# A Talk Through One Binder and the Face It Covers

## The starting design and how it sits

Our target is an ADF-H domain-containing protein from flowering plants (Mesangiospermae), a member of a fold family best known for binding actin. The binder is a small designed protein of 86 residues. Everything here, structures and outcomes alike, is a structure model's reasonable guess, and none of it has been measured.

Target sequence: MANSASGLAVNDECKFKFQELKTRRGFRFIVFKIDDKAMEIKVERLGQTAEGYEDFAATLPADECRYAVYDLDFVTDENCQKSKIFFFSLVHG

Starting binder sequence: MIKVLRVESRDMILKIDGKEIKVHHTLYIIEVDGKKYAVEVMDVEVGGKPPIMMYMQEDVENNSGFDADDEWIKELRLHVLKKRLN

Folding the sequences together gives this model.
């Protein structure tokens, strides 16, 4: 499937950059924005591997929606170190 | 379309970049088009905002299940778990 089920077109850069993050871990995170006029999701920002969670949080707008993927290293309550690529959804209505 | 088979939740603390972040963690076992997934949803606060983050694993019946593959990004994580299950 080339497009999302929501009917939004997906800019090819989104797919390429996500693959680069997945296969080479070349970015810490990718922030995606929906262009409502074009009905398209596109890359807004590429997080460098040296950036962290605070840098990511600082990129998020106060009153706009965003999606992101983040290569997250974290420790659980049970002191287990984990690494996962999380999908973030920031929704403000 | 999304059939929820099991839901488990708890509050937990994650340590990220040396900081503790409180999250509400919910595990969903779901079925979509005959396939089962484990979806971990964490309600978090980022910059005073309440985003959710999720990890989705395919082939949940096998203990070694795999991260759900692409497509674009599994239909935007099933359109953000169908608007958090209404």
């Amino acid at each position: 499937m080339a497009n999302s089920a929501s009917g939004l077109a997906v800019n090819d850069e989104c797919k390429f950059k996500f693959q680069e993050l997945k296969t080479r871990r070349g970015f810490r995170f990718i922030v995606f924005k929906i262009d409502d006029k074009a009905m398209e999701i596109k890359v807004e920002r590429l997080g460098q591997t040296a950036e962290g969670y605070e840098d990511f949080a600082a990129t998020l707008p106060a009153d706009e929606c965003r999606y992101a993927v983040y290569d997250l290293d974290f420790v659980t309550d049970e002191n287990c170190q984990k690494s996962k690529i999380f999908f973030f959804s920031l929704v403000h209505g | 379309m999304i059939k929820v088979l099991r839901v488990e939740s708890r509050d937990m603390i994650l340590k990220i970049d040396g900081k503790e972040i409180k999250v509400h963690h919910t595990l969903y076992i779901i079925e979509v088009d005959g396939k089962k997934y484990a979806v971990e949803v964490m309600d978090v606060e980022v910059g005073g905002k309440p985003p959710i983050m999720m990890y989705m694993q395919e082939d949940v019946e096998n203990n070694s299940g795999f991260d759900a593959d692409d497509e674009w990004i599994k239909e935007l994580r099933l359109h953000v778990l169908k608007k958090r299950l209404n």

In the predicted complex, two binder strands run along target strands. Strand 1 pairs its backbone with the target's V75 and D77, and strand 4 pairs with F87 and S89. Around them sit charge pairs: binder R10 with target D77, K19 with E54, E40 with K84, and D70 with K22. A loop near the binder's end sets W72, I73 and L76 against a greasy patch that includes F18, F32, I41, Y67 and F87.

Each mutant is compared with the best design so far, which for now is this start. Try guessing each outcome from the substitutions alone.

## Strand 1, strand 4 and the W72 loop

The first mutant carries L14K and D17N, and it ranks far worse. In strand 1, L14 rests on the target's F74, while K14 finds no lasting partner. Just past the strand, the side chain of D17 hydrogen-bonds to the backbone of Y53; N17 bonds to Y70 instead. The R10 salt bridge and I13's backbone pairing, both with D77, also disappear. A likely contributor is lysine's charge, a poor match for the aromatic F74, though the two substitutions are not separated. The start remains the best design so far.

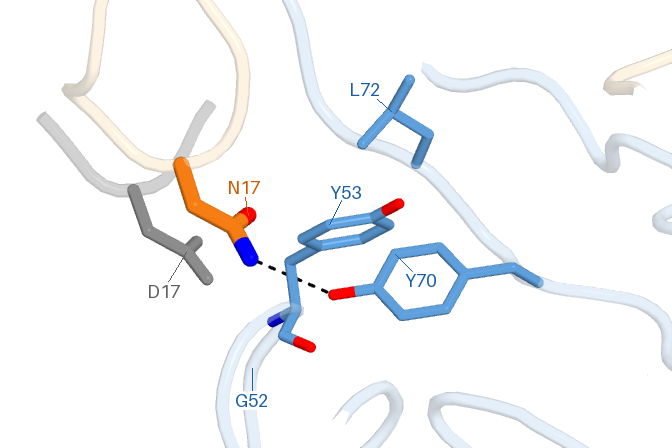
D17N with target residues G52, Y53, Y70 and L72; the old side chain is gray, the new one orange and the target's residues blue. Here and below, any dashes link polar atoms that lie close in one sampled model; the discussion ignores those that don't recur across predictions.

Next come I13V in strand 1 and K49D in strand 4, a mutant that ranks about level with the start. Residue 13 meets D77 through its backbone, and V13 keeps those bonds. K49 only grazes H92, whereas D49 sits against it. I73 loses its contact with F32. Valine and isoleucine are both greasy and branched, which probably explains why position 13 changes so little. The start stays in place.

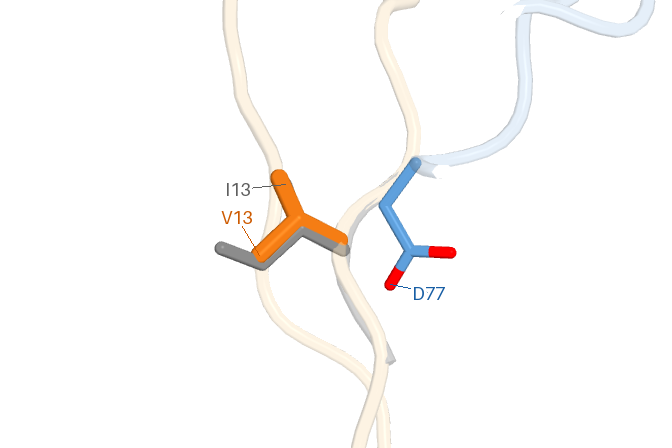
I13V beside target residue D77.

The third mutant combines P51E, D69Y and L76S, and it is far inferior by the score. In the start, L76 reaches from its loop to the target's I41, Y67 and F87, P51 lightly touches S89 and L90, and D69 has no lasting contact. The model cannot place this mutant with confidence, so there are no new contacts to read. Swapping greasy leucine for small, polar serine in a greasy pocket is a plausible cause, but E51 and Y69 may share the blame. Nothing is carried forward.

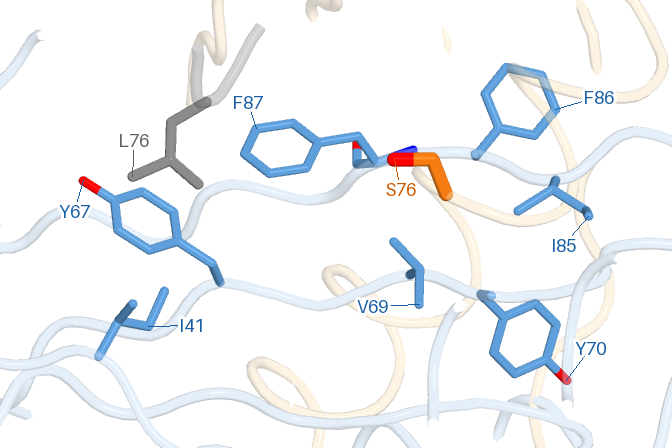
L76S, laid onto the earlier design's pose, with target residues I41, Y67, V69, Y70, I85, F86 and F87.

Now D17H and I52V: this mutant ranks worse. H17 loses the side-chain hydrogen bond that D17 makes to the backbone of Y53. In strand 4, I52 pairs backbone to backbone with S89, and V52 only brushes that residue. I16 also lets go of Y53. Since valine is so similar to isoleucine, the lost pairing may reflect a shift of the strand rather than side-chain chemistry. The start holds.

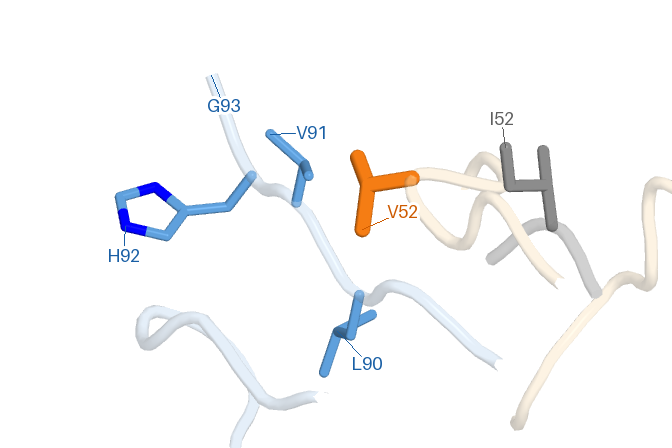
I52V, with the old binder laid onto the new pose, near target residues L90, V91, H92 and G93.

The following mutant has I52T and W72F, and it is inferior by the score. T52 keeps the backbone pairing with S89. F72 still touches V10, C14, K15 and F32, as W72 does, and adds I41. The D70 salt bridge with K22 is lost. Phenylalanine offers less aromatic surface than tryptophan, which may matter here, but the contacts alone do not settle it. Neither substitution is kept.

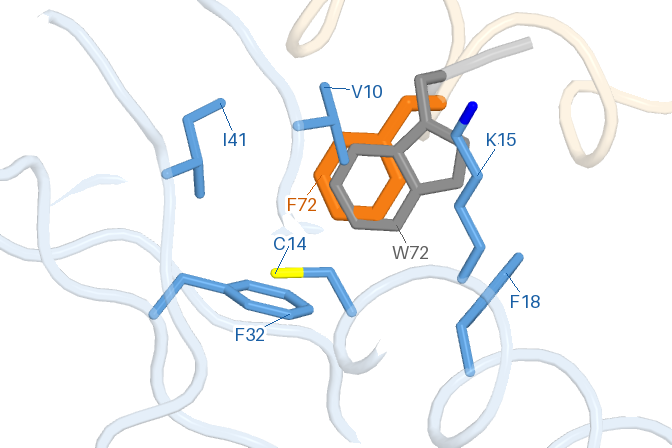
W72F among target residues V10, C14, K15, F18, F32 and I41.

## The Y53 corner and the charged rim

I16T, K19E and D70E arrive together, and the mutant ranks about the same as the start. T16 holds I16's contacts with Y53 and L72, touches F74, and adds a side-chain hydrogen bond to the backbone of D73. On strand 2, K19 pairs with E54, but E19 puts a negative charge beside another. E70 gives up the K22 salt bridge. T16's new bond may offset some of the lost charge pairing, although the mutant cannot show which change does what. The start stays.

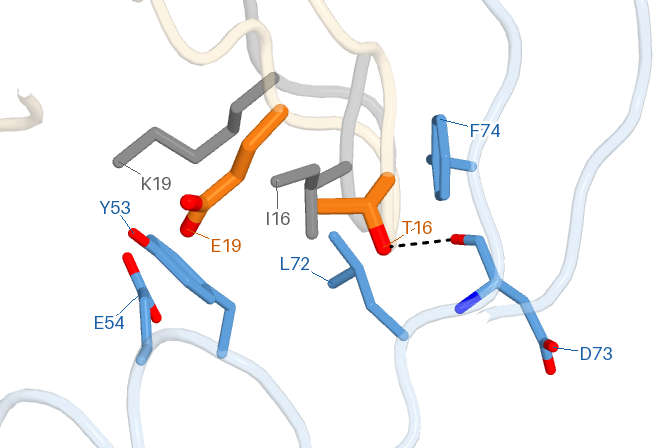
I16T and K19E with target residues Y53, E54, L72, D73 and F74.

The next mutant brings P51F, M54W and R77W, and it ranks worse. On strand 4, F51 gains contacts with L60, F88 and L90, while W54 keeps its backbone pairing with F87 and adds side-chain contact there. In the loop after the W72 segment, R77 lies along F87, but W77 finds no lasting contact. I73 also leaves F32. Bulky rings may crowd one another here, but that is a guess, because the contacts do not explain the drop. All three substitutions are dropped.

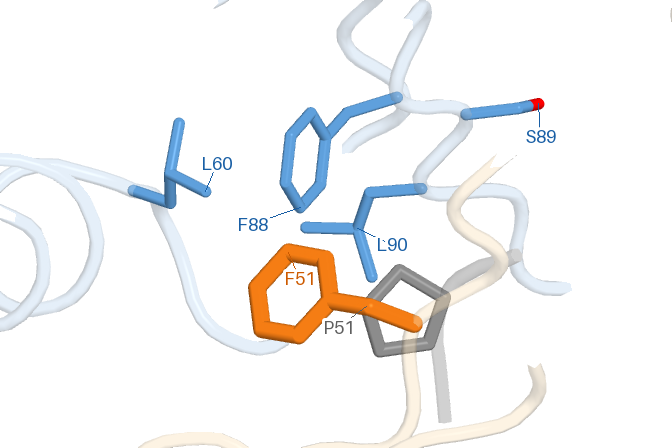
P51F with target residues L60, F88, S89 and L90.

I13V returns, this time with E71S, and the mutant is superior by the score. V13 again keeps both backbone links to D77, and residue 71, in the loop beside W72, has no lasting target contact before or after. Elsewhere, V46 gains F56 and K49 gains L60, while M12 loses T76. I13V ranked level when paired with K49D, so E71S may help, but the contacts do not show how. Both substitutions are carried forward, and this mutant becomes the best design so far.

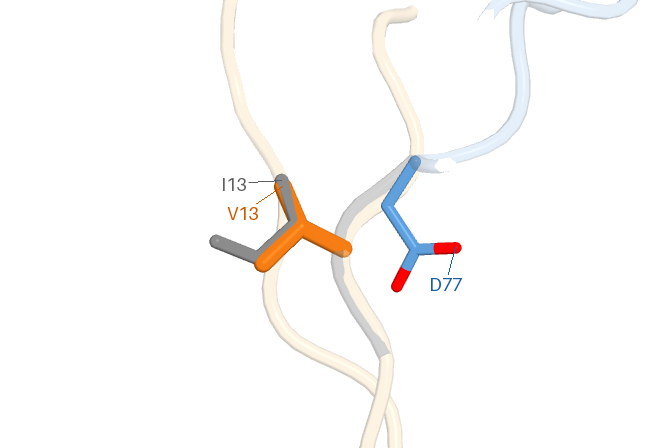
I13V, in the mutant that also carries E71S, beside target residue D77.

On that background come K19L, V44Y and E45R, and the mutant ranks worse. L19 loses the salt bridge with E54 and only skims Y53 and E54. On strand 3, Y44 both hydrogen-bonds to and rests on Y53, while R45 makes no lasting contact. Neighboring V46 loses F56, A57 and L60. That loss of greasy contact probably outweighs what Y44 gains. The best design so far is unchanged.

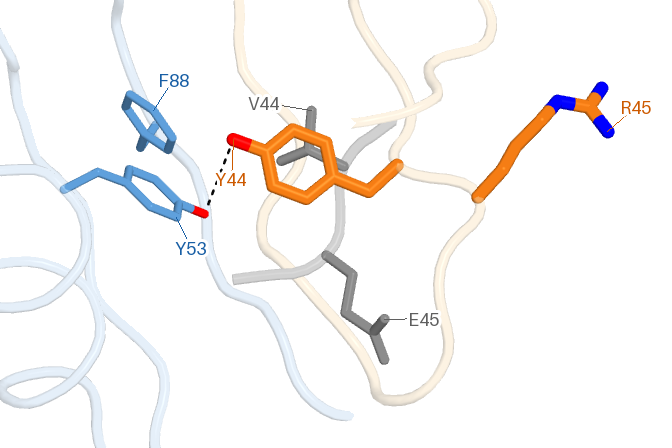
V44Y and E45R with target residues Y53 and F88.

R10E, I16P and E40Q make up the next mutant, and it is inferior by the score. R10 bridges to D77 and E78, and E10 holds neither. Q40 loses the salt bridge that E40 makes with K84. P16 still touches Y53 and L72, yet V13's backbone bonds to D77 and L14's contact with F74 are gone. A negative E10 facing acidic D77 and E78 is an unfavorable match, and probably part of the cost. None of the three is kept.

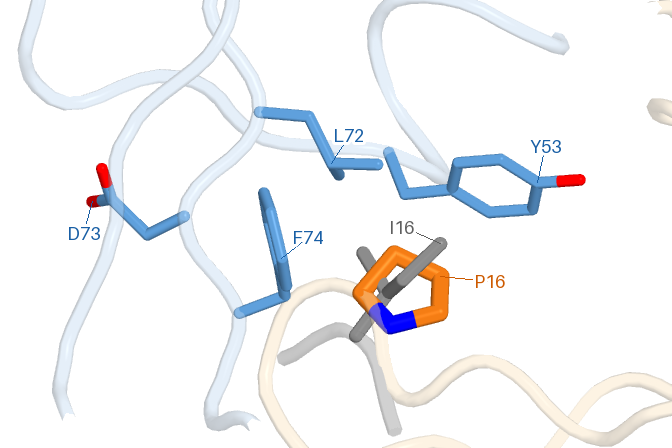
I16P with target residues Y53, L72, D73 and F74.

## The K49 corner and strand 1

With I21M and K49R, the mutant ranks about the same. M21 stays against Y53, as I21 does. At the start of strand 4, the side chain of K49 bonds to the backbone of L60 and lies over L60, A62 and L90. R49 bonds instead to the backbones of P61 and E64, and keeps A62 and L90. Both side chains are long and positively charged, which likely explains the tie. The best design so far stands.

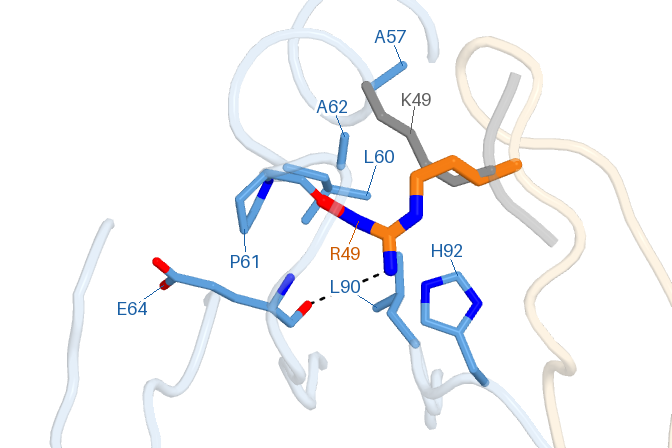
K49R with target residues A57, L60, P61, A62, E64, L90 and H92.

V13I and K15E follow, both in strand 1, and this mutant is level by the score. I13 makes the same backbone bonds to D77, and E15 the same backbone pairing with V75. K15's side chain has no listed role at the interface, so reversing its charge plausibly costs little. Neither substitution is carried forward.

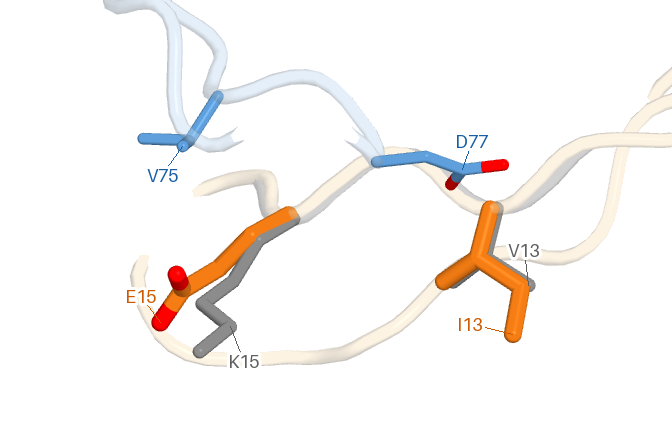
V13I and K15E with target residues V75 and D77.

The mutant with I16M, E40P and R77K ranks worse. M16 keeps Y53 and L72, and K77 keeps F87. P40, however, loses the salt bridge with K84, while V13's backbone pairing with D77 and V46's contacts with F56 and L60 also go. Replacing a negative side chain that faces a lysine with a neutral one is the clearest likely cost. The best design so far does not move.

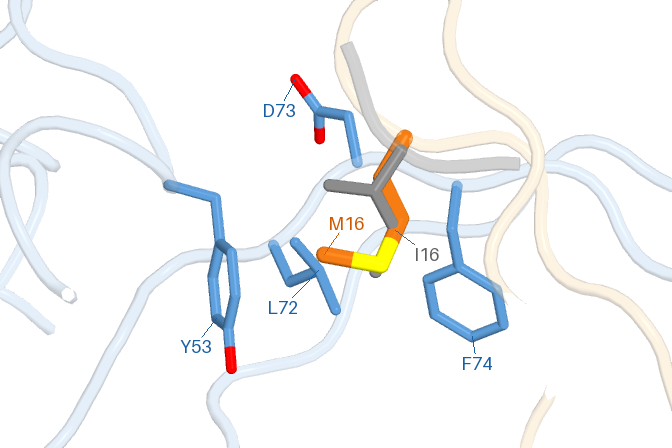
I16M with target residues Y53, L72, D73 and F74.

M12R and K49N come next, and the mutant is inferior by the score. R12 forms salt bridges with D77 and E78, where M12 only grazes T76 and D77. N49 bonds to H92 and to the backbone of V91, but gives up L60, A62 and L90, and V46 loses F56, A57 and L60. Asparagine is shorter than lysine and has less greasy chain to offer, so the new polar bonds may not make up the difference. Both are left behind.

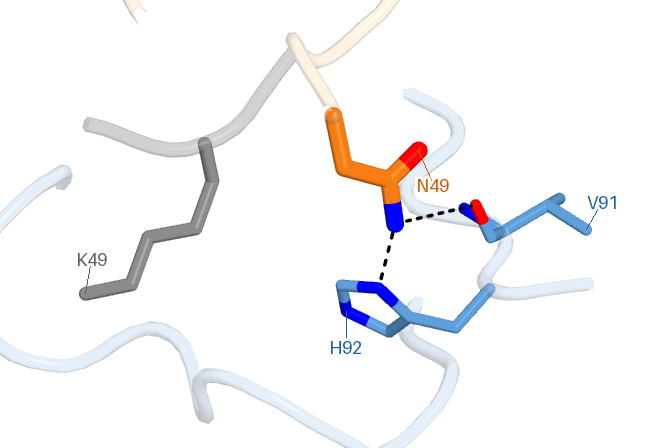
K49N, with the old binder laid onto the new pose, near target residues V91 and H92.

## Strand 4 and the R77 loop

V13I, P51A and I52T are combined in the next mutant, which ranks better. I13 keeps its backbone bonds to D77, and T52 keeps its pairing with S89. A51 still meets L90 but leaves F88, which V46 now touches. K49 loses L60, and I21 loses Y53. On balance the contacts do not explain the gain, and no one substitution can claim it. All three are carried forward, so position 13 is isoleucine again, E71S remains, and this is the new best design so far.

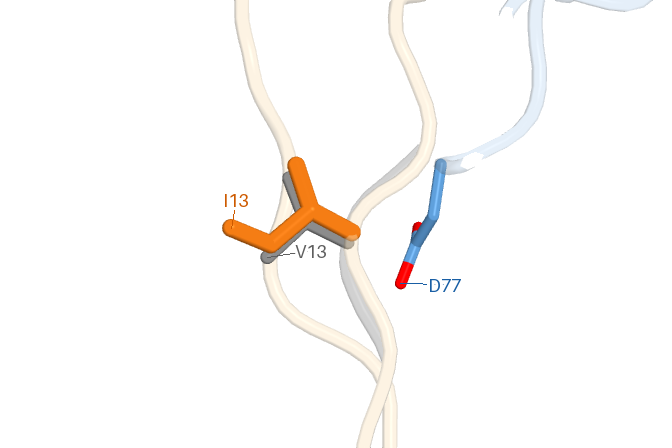
V13I, in the mutant that also carries P51A and I52T, beside target residue D77.

M54H and R77Q go in next, and the mutant ranks about the same. H54 keeps both its backbone pairing and its side-chain contact with F87, and Q77 still lies against F87. L14, I21 and V80 each pick up a contact. Losing the arginine's charge seems to matter little, presumably because its partner is an uncharged ring. The best design so far stays.

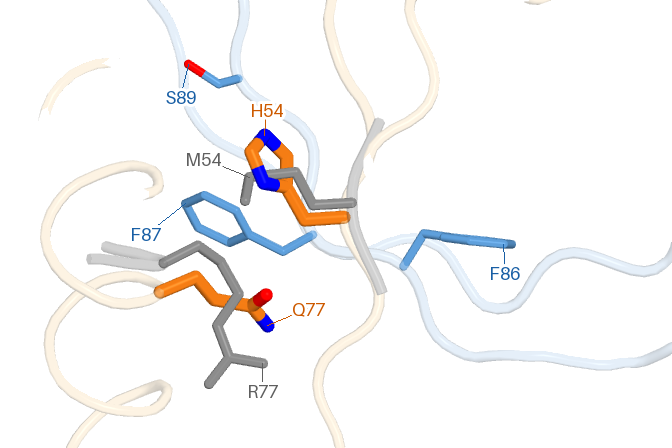
M54H and R77Q with target residues F86, F87 and S89.

K36E, S71E and R77Q give a mutant that is again level by the score. Residues 36 and 71 have no lasting target contact in either version, and Q77 rests on F87 as R77 does. With the contacts unchanged at all three positions, a tie is unsurprising. Nothing is carried forward.

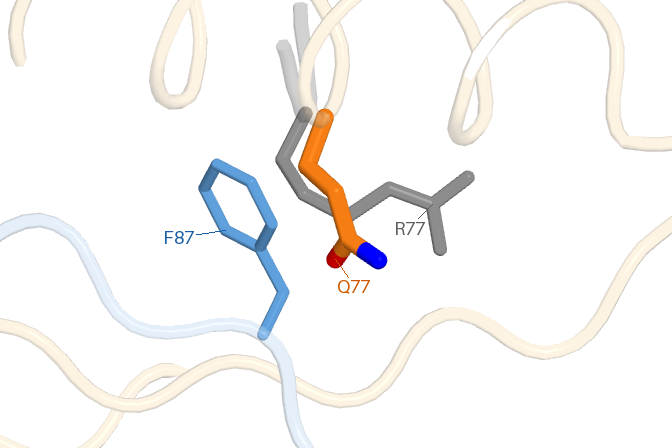
R77Q beside target residue F87.

Two large aromatics, A51W and T52Y, enter strand 4 together, and the mutant ranks about the same. W51 spreads over L60, R66, Y67, F88, S89 and L90. Y52 keeps the pairing with S89 and reaches V91. Meanwhile V46 loses F56 and F88, and K49 loses A62. The gains and losses may roughly cancel. The best design so far keeps its place.

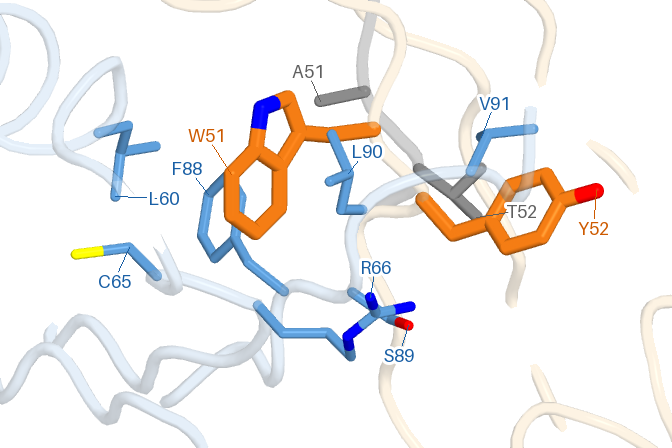
A51W and T52Y with target residues L60, C65, R66, F88, S89, L90 and V91.

A51L, M54I and Y55H form the next mutant, and it ranks worse. L51 adds L60 and F88 to L90, I54 keeps its links to F87, and H55 still touches K84 and F86. V46 loses F56, L60 and F88. Histidine is smaller and more polar than tyrosine, so it may suit F86 less well, but the three substitutions are not separated. All are dropped.

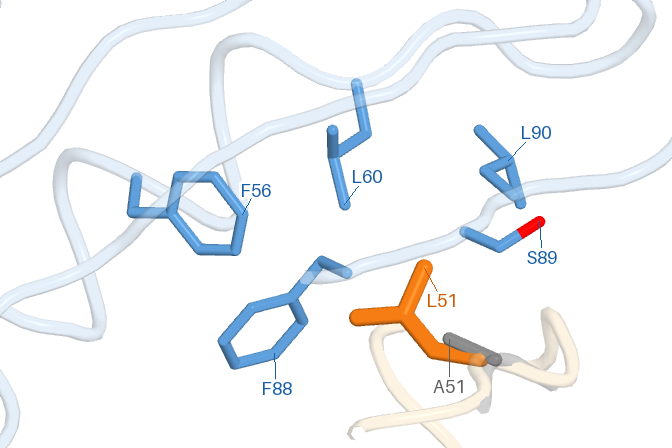
A51L with target residues F56, L60, F88, S89 and L90.

That was the last mutant. The overall best is the one that brought in V13I, P51A and I52T. Compared with the start, it carries E71S, P51A and I52T, and it ranks far better, with a confidently predicted interface.

Final binder sequence: MIKVLRVESRDMILKIDGKEIKVHHTLYIIEVDGKKYAVEVMDVEVGGKPATMMYMQEDVENNSGFDADDSWIKELRLHVLKKRLN

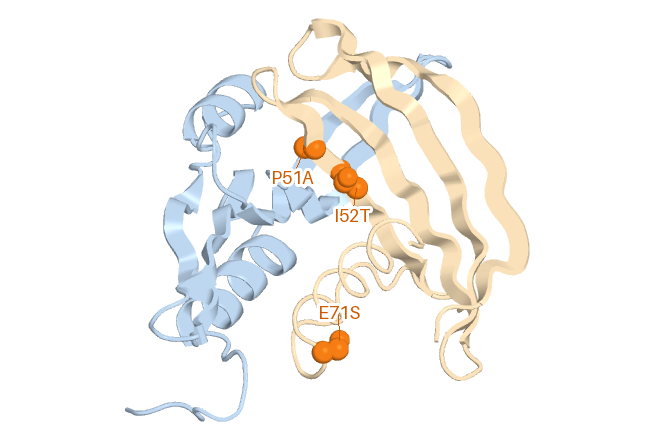
The whole final complex, with the target pale blue, the binder pale orange, and the side chains that differ from the start as orange spheres.

## What this target wants from a binder

The predictions favor two strands that keep their backbone pairing, strand 1 with V75 and D77, and strand 4 with F87 and S89. At position 13, isoleucine and valine both serve. At 52, threonine is in the best design and keeps the pairing, though it also appears in a mutant that ranks worse beside W72F.

Greasy side chains suit the greasy patches: leucine at 14 over F74, leucine at 76 among I41, Y67 and F87, and tryptophan at 72. Each was replaced only alongside other changes, so these are leanings. Position 16 tolerates threonine in a level mutant, while methionine and proline appear only in mutants that rank worse. V46 was never changed itself, but it often loses contacts in those lower-ranked mutants, so its surroundings deserve care.

On the rim, the predictions lean toward a positive residue at 10 facing D77, a negative one at 40 facing K84, and aspartate at 17 for the backbone of Y53. The K19 pair with E54 looks less decisive, since K19E sits in a level mutant. At 49, a long positive side chain seems preferable to asparagine, although aspartate drew level in the starting background.

Position 51 is a caution against simply adding bulk: alanine is in the best design, tryptophan only ties, and phenylalanine and leucine sit in mutants that rank worse. Position 77 accepts glutamine in place of arginine. What the predictions favor avoiding is charge against the greasy patches, like charges facing each other at D77, and changes that disturb the paired strands.